The surface covered by this nanobody consisted of helices and neighboring loops on a glyoxalase-like domain-containing protein from Pseudomonadota, with alanines and other nonpolar residues lying among charged side chains. Every structure and binding outcome here was computed, and none was measured.

Target sequence: MSPLPLPSAVVFAKDVARLAAFYEAVAGLVARERAADHVVLETPGFQLVVHGLPKRVAAAIEIGVPPRVREDVPIKLALPVASIAEARRQAAALGGRIAPPARAWEARGFRACDGHDPEGNVFQVRETAGG

Starting nanobody sequence: QVQLQESGGGLVQPGGSLRLSCAASGFTSSSYGMSWVRQAPGEGREWVSFITDSRGRTYYADSVKGRFTIARDNVKNTLYLLMDSLKSDDTAVYYCAKVVEDSSGDYTLYWGQGTQVTVSS

Co-folded model of the target and the binder:
């Protein structure tokens, strides 16, 4: 009997390579597959697929630096990180943002902080609290 | 005080090559990653390339992958962008950028003055 597929999410991207590089650097995800129209990133127990938008749709979208944050989307990825401080630094360097330390909070054994990627998609990072 | 000075831009024919340099001062080492960003006339800024801290992993926008190479010389505190196989679409002002932490613990990008690259037949 084959094991069940990993839990997964798909993030649609105007620039697949850029968005994949962001999550690799910020959340330490490992690329398992790279294709022209998508990248499959993994961490233990979870898969994130960065998938290109249809070319016509992508061409109609303008993403600035910094991007407009998409706060009206009802879903937010929550990704484990070794260090929120390091993730925050990497996010800023790659065109996203993780909110400053004053906006971090604790719950359920982890510390969390919200942010957005370079295309304005919201996400959360989590690190083990206390150690 | 952090200062970034780009140089090496110019006029080049399609298919040509240029090497951009970014001399940095006022900060210690490669503790943070550094980027190249470009802005074409009448457009917003576009991310081009990124190199991580001392580990030196590199990332490229799809539009430049295979043609551009980012590198850093930590002894000279200088960031480079080697551009090959240039196209008219690469015409832009090129900025190097560094992440700067402000007093609230927030991170922002600090930009250099920029250097013009013009690719024209």
């Amino acid at each position: 009997m084959s094991p069940l597929p990993l839990p997964s999410a798909v993030v649609f991207a105007k620039d697949v390579a850029r968005l994949a590089a962001f999550y690799e650097a910020v959340a330490g995800l490992v690329a398992r597959e790279r294709a022209a129209d998508h990248v499959v990133l993994e961490t233990p127990g979870f898969q994130l697929v960065v998938h290109g938008l249809p070319k016509r749709v992508a061409a109609a979208i303008e993403i600035g630096v910094p991007p407009r944050v998409r706060e009206d989307v009802p879903i937010k990825l929550a990704l484990p990180v070794a260090s929120i401080a390091e993730a925050r630094r990497q996010a800023a360097a790659l065109g996203g943002r993780i909110a400053p330390p004053a906006r971090a909070w604790e719950a359920r054994g982890f510390r969390a902080c919200d942010g957005h990627d370079p295309e304005g998609n919201v996400f959360q990072v989590r690190e083990t609290a206390g150690g | 005080q952090v200062q970034l000075q780009e140089s090496g831009g110019g006029l080049v024919q399609p298919g040509g090559s240029l090497r951009l340099s970014c001399a940095a001062s006022g900060f210690t080492s490669s503790s943070y990653g550094m980027s190249w960003v470009r802005q074409a006339p009448g457009e917003g800024r576009e991310w081009v390339s990124f190199i991580t801290d001392s580990r030196g992993r590199t990332y490229y926008a799809d539009s430049v992958k295979g043609r551009f190479t980012i590198a850093r010389d930590n002894v000279k505190n200088t960031l480079y962008l080697l551009m090959d196989s240039l196209k008219s679409d690469d015409t832009a002002v090129y900025y190097c950028a560094k992440v700067v932490e402000d007093s609230s613990g927030d991170y922002t990008l600090y930009w250099g003055q920029g250097t013009q690259v013009t690719v024209s037949s």

Residues were numbered sequentially along each chain, without an antibody numbering scheme. Each variant was compared with the working design, meaning the best one up to that point.

R55S, in the binder's CDR2 loop, was predicted to be neutral for binding. The arginine had only grazed target E86, and serine made no lasting contact, so the opposite charges had probably contributed little. R55 stayed.

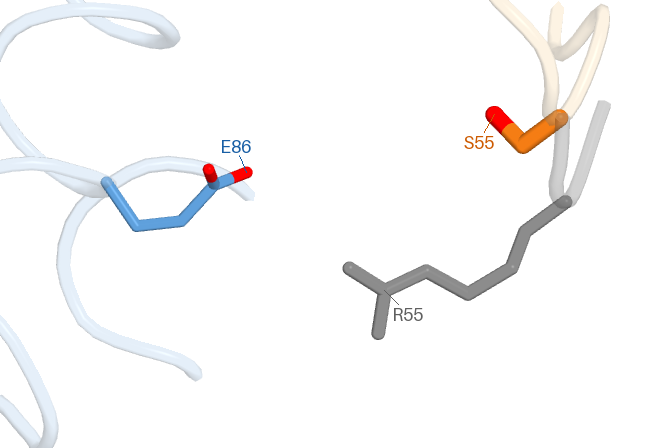
R55S beside target E86, with the old side chain gray, the new one orange and target residues blue. Throughout, dashed lines are the polar contacts of just the one model drawn; the text counts only contacts that most of the models share.

Relative to the working design, V99L in CDR3 was predicted to strongly disfavor complex formation. Valine had rested against target A92 and A93. The leucine variant could not be placed reliably, so its contacts were unknown, though the longer side chain may have lacked room against the helix. Valine was retained.

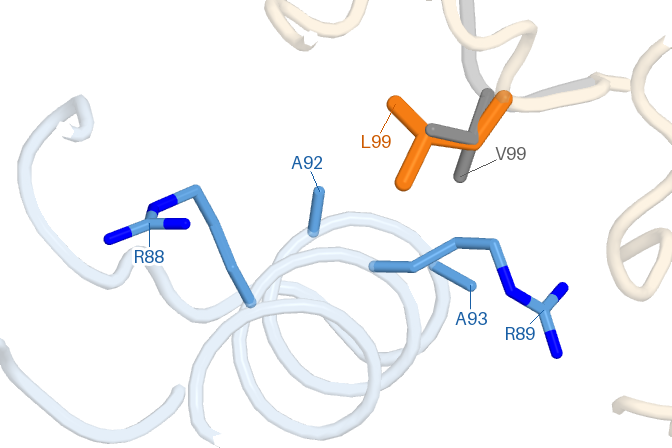
V99L laid onto the earlier design's pose, with target R88, R89, A92 and A93.

When the binder took on L109F in CDR3, the expected result was weaker binding. Leucine had brushed target A92 and A93, and the phenylalanine variant gave no dependable binding geometry. A rigid ring may have been hard to accommodate, and it was dropped.

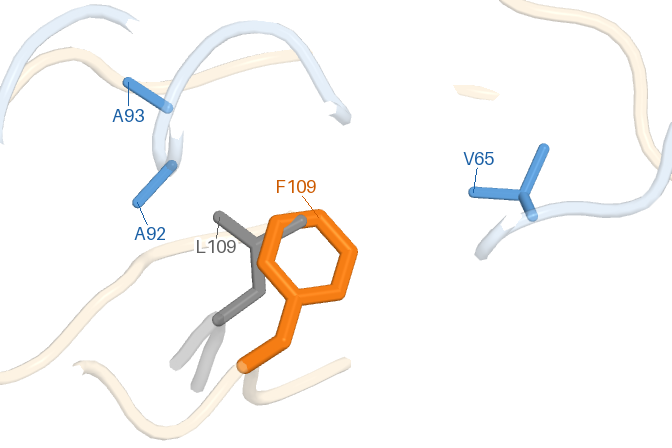
L109F with target V65, A92 and A93.

The CDR1 variant Y32P was modelled as binding far more strongly than the working design, and replaced it. Tyrosine had lain against target R89, whereas proline met both R89 and A93. Binder V37 also reached target V65, while binder V99 lost A93. Proline's compact ring plausibly fitted the helix better, and its restricted backbone may have steadied the loop.

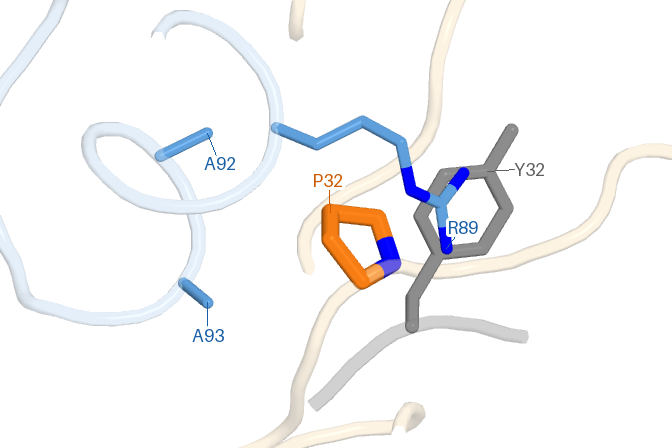
Y32P with target R89, A92 and A93.

D106F in CDR3 greatly weakened predicted binding. Aspartate had formed a salt bridge with target R97 while touching P100. Phenylalanine lay against target R97, A99 and P100 but offered no negative charge. The added packing apparently could not replace the ion pair, and D106 stayed.

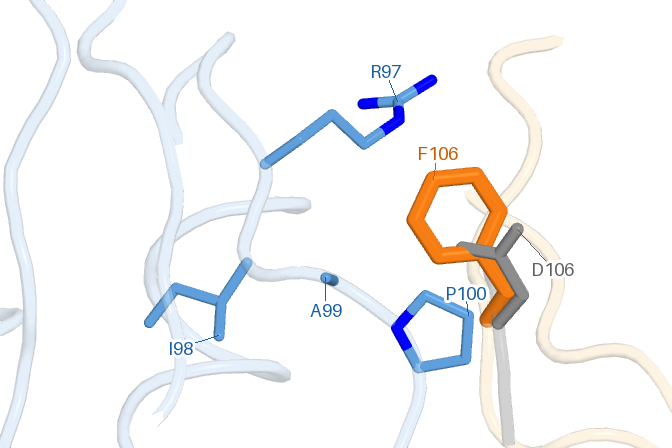
D106F with target R97, I98, A99 and P100.

Y59L in CDR2 counted as a predicted upgrade and was carried forward. Tyrosine had contacted target A21 and L94, while leucine settled against A17 and R18. An aliphatic side chain may have suited the alanine and the nonpolar stem of the arginine. The gain came even though binder D53 lost its salt bridge to target R89 in this model.

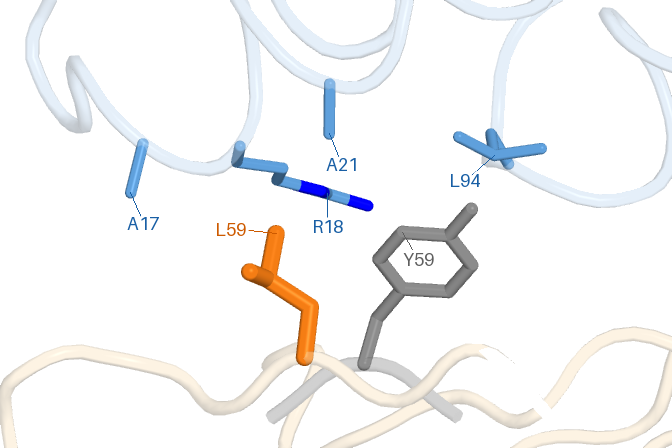
Y59L with target A17, R18, A21 and L94.

Compared with the working design, now Y32P/Y59L, the CDR1 mutation G33L strongly disfavored the modelled complex. Glycine had scarcely reached target A93, and leucine pressed against it, while binder L59 shifted from target R18 to A21. The new bulk may have displaced the binder, or the loop may have needed glycine's backbone freedom. Glycine was kept.

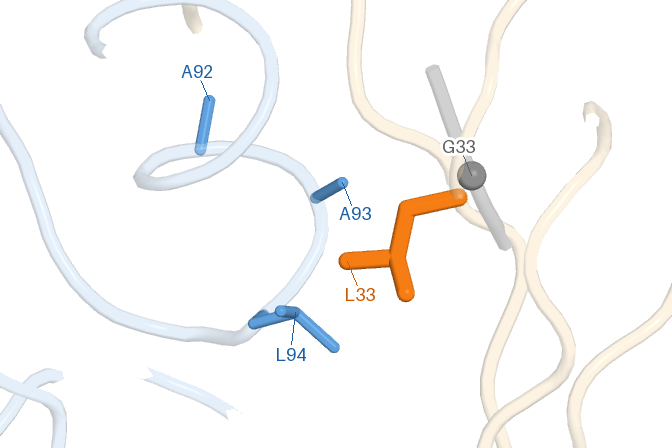
G33L with target A92, A93 and L94.

Restoring tyrosine with P32Y brought a computed loss of binding. It kept the contact with target R89 but gave up A93, and binder L59 again moved from target R18 to A21. Proline stayed, its advantage having held with either tyrosine or leucine at binder position 59.

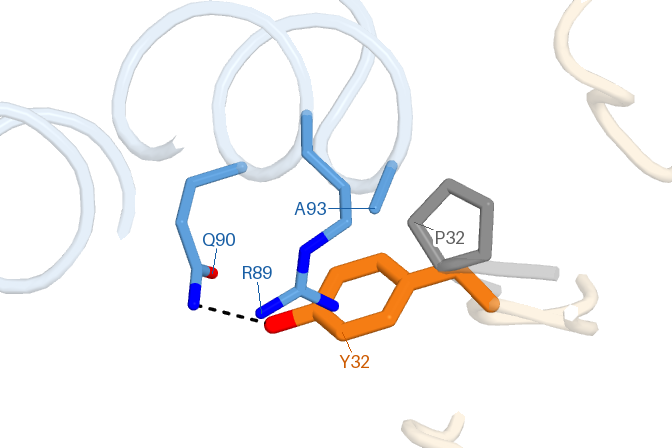
P32Y with target R89, Q90 and A93.

The P32Q variant was predicted to bind far less strongly than the working design and was set aside. Glutamine lost target A93 and only skimmed R89, although binder F50 picked up A93 and binder L59 traded target R18 for A21. A flexible polar chain seemed a poor substitute for the packing surface of a ring.

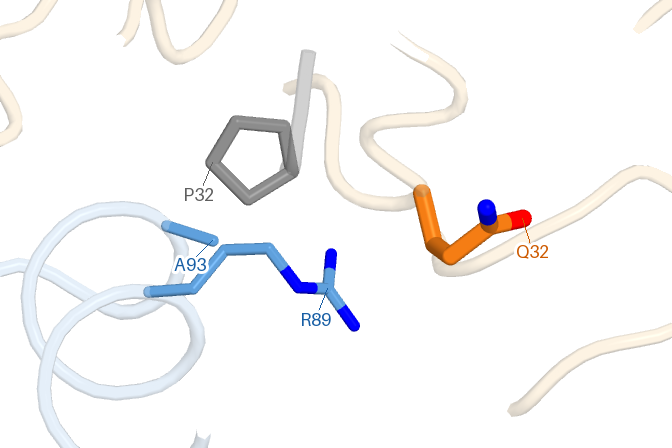
P32Q with target R89 and A93.

D106E weakened computed binding. Glutamate preserved both the salt bridge to target R97 and the contact with P100, so the contacts alone did not explain the loss. Its extra methylene might have made the same pairing more strained or more costly to hold still. Aspartate remained.

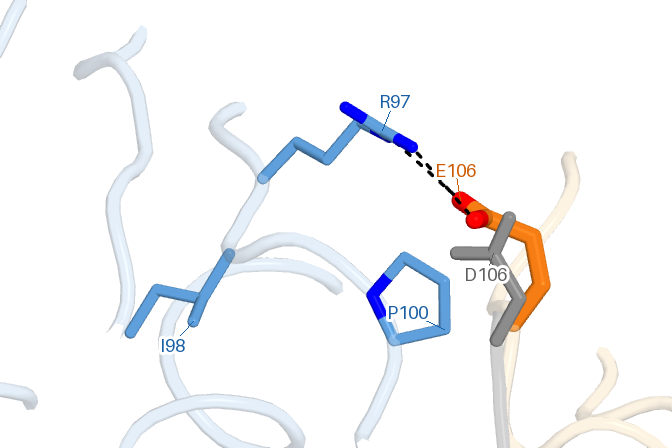
D106E with target R97, I98 and P100.

F50L in CDR2 was a predicted improvement and joined the working design. Both side chains leaned on target L94, and the smaller leucine may have nested against it more comfortably. Binder L59 moved from target R18 to A21, but that shift had also accompanied losing variants and could not by itself explain the gain.

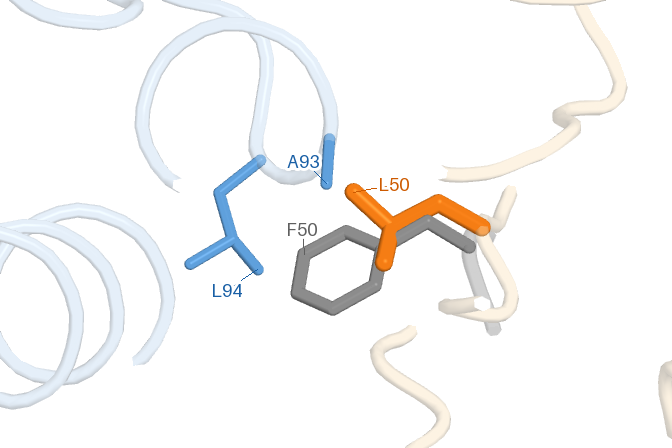
F50L with target A93 and L94.

Against the working design, now Y32P/F50L/Y59L, the CDR2 mutation D53V left predicted complex formation about the same. Aspartate's salt bridge to target R89 was present again in the working design, and valine made no persistent contact. That ion pair was apparently worth little, as can happen when water competes for both charges. D53 stayed.

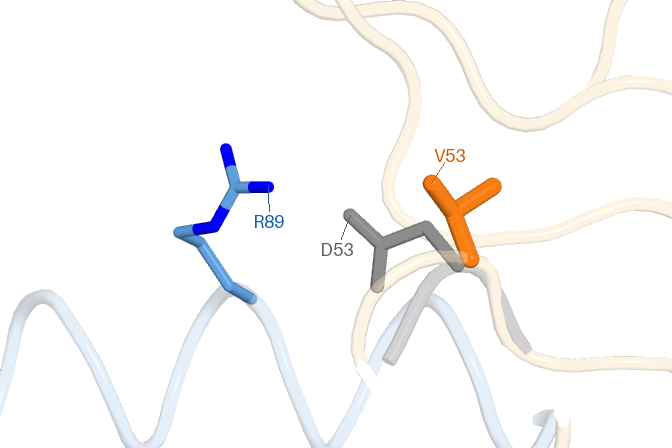
D53V with target R89.

Introducing L109E produced essentially no change in expected binding, and it was not adopted. Leucine had by then only a glancing contact with target V65, and glutamate found no stable partner. Elsewhere, binder R45 gained a hydrogen bond to the backbone of target V65, while binder R57 came near the similarly charged target R34. Position 109 seemed peripheral, tolerating a charge even though it had not tolerated phenylalanine.

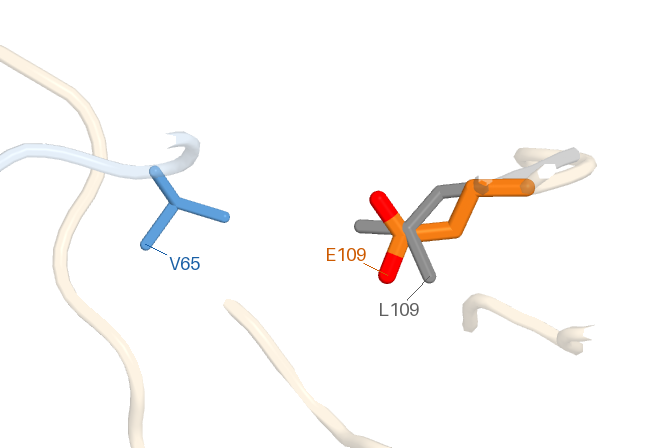
L109E with target V65.

The V99E variant was computed to bind less strongly than the working design. Glutamate touched target A92 as valine had, and the loss came despite binder E43 no longer sitting near the like charge of target E62. A carboxylate probably suited this alanine patch poorly. Taken with V99L, the result suggested a preference for a short nonpolar side chain, and valine stayed.

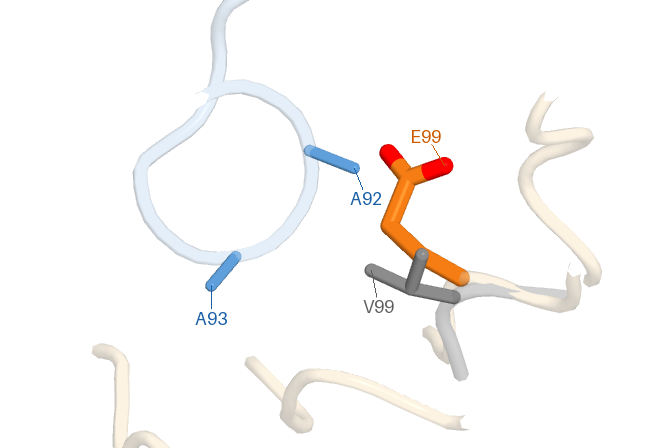
V99E with target A92 and A93.

D53E left modelled binding about as it was, with glutamate maintaining the salt bridge to target R89. Neither lengthening this acid nor removing its charge had mattered much, in contrast to binder position 106. The working design was unchanged.

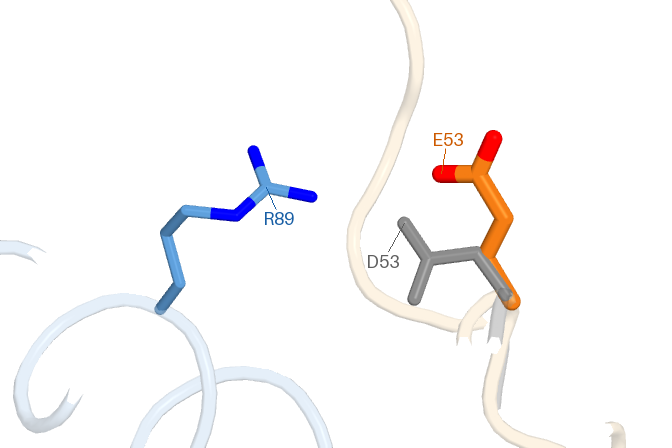
D53E with target R89.

Y107Q in CDR3 amounted to a large predicted downgrade and was rejected. Tyrosine had spread across target R88, R89 and A92. Glutamine reached only R88, albeit with a hydrogen bond to its backbone, and binder D106 lost its salt bridge to target R97. Binder R57 paired with target E24 but also approached target R34. The broad aromatic ring probably both covered the helix and helped position the neighboring aspartate.

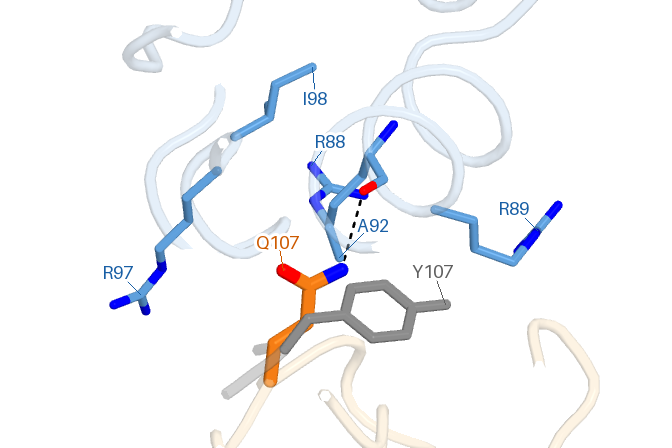
Y107Q with target R88, R89, A92, R97 and I98.

The best design overall carried Y32P/F50L/Y59L. It was predicted to bind far better than the starting nanobody, and its interface was modelled with confidence.

Final nanobody sequence: QVQLQESGGGLVQPGGSLRLSCAASGFTSSSPGMSWVRQAPGEGREWVSLITDSRGRTLYADSVKGRFTIARDNVKNTLYLLMDSLKSDDTAVYYCAKVVEDSSGDYTLYWGQGTQVTVSS

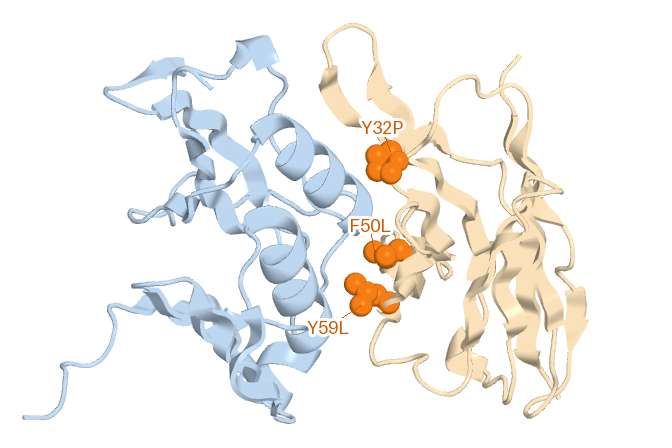
The whole final complex, with the target pale blue, the binder pale orange and the side chains that differ from the start as orange spheres.

Taken together, the predictions favored a close, largely nonpolar fit along the target helix from R88 to L94. On the binder, that meant proline at 32 against target R89 and A93, glycine beside it at 33, valine at 99 against target A92, and tyrosine at 107 across target R88, R89 and A92. Leucine was preferred to the original aromatic residues at binder positions 50 and 59, where it finally met target L94 and A21, respectively. Binder framework residues V37 and W111 also covered target V65, and W47 lay against target R18, although none of the three was varied.

Of the charges tested, the predictions depended most on binder D106 pairing with target R97, with aspartate preferred to glutamate, while binder positions 53 and 55 tolerated the changes tried. They argued against longer side chains at 33 and 99, phenylalanine at 106 or 109, and glutamine in place of the rings at 32 and 107.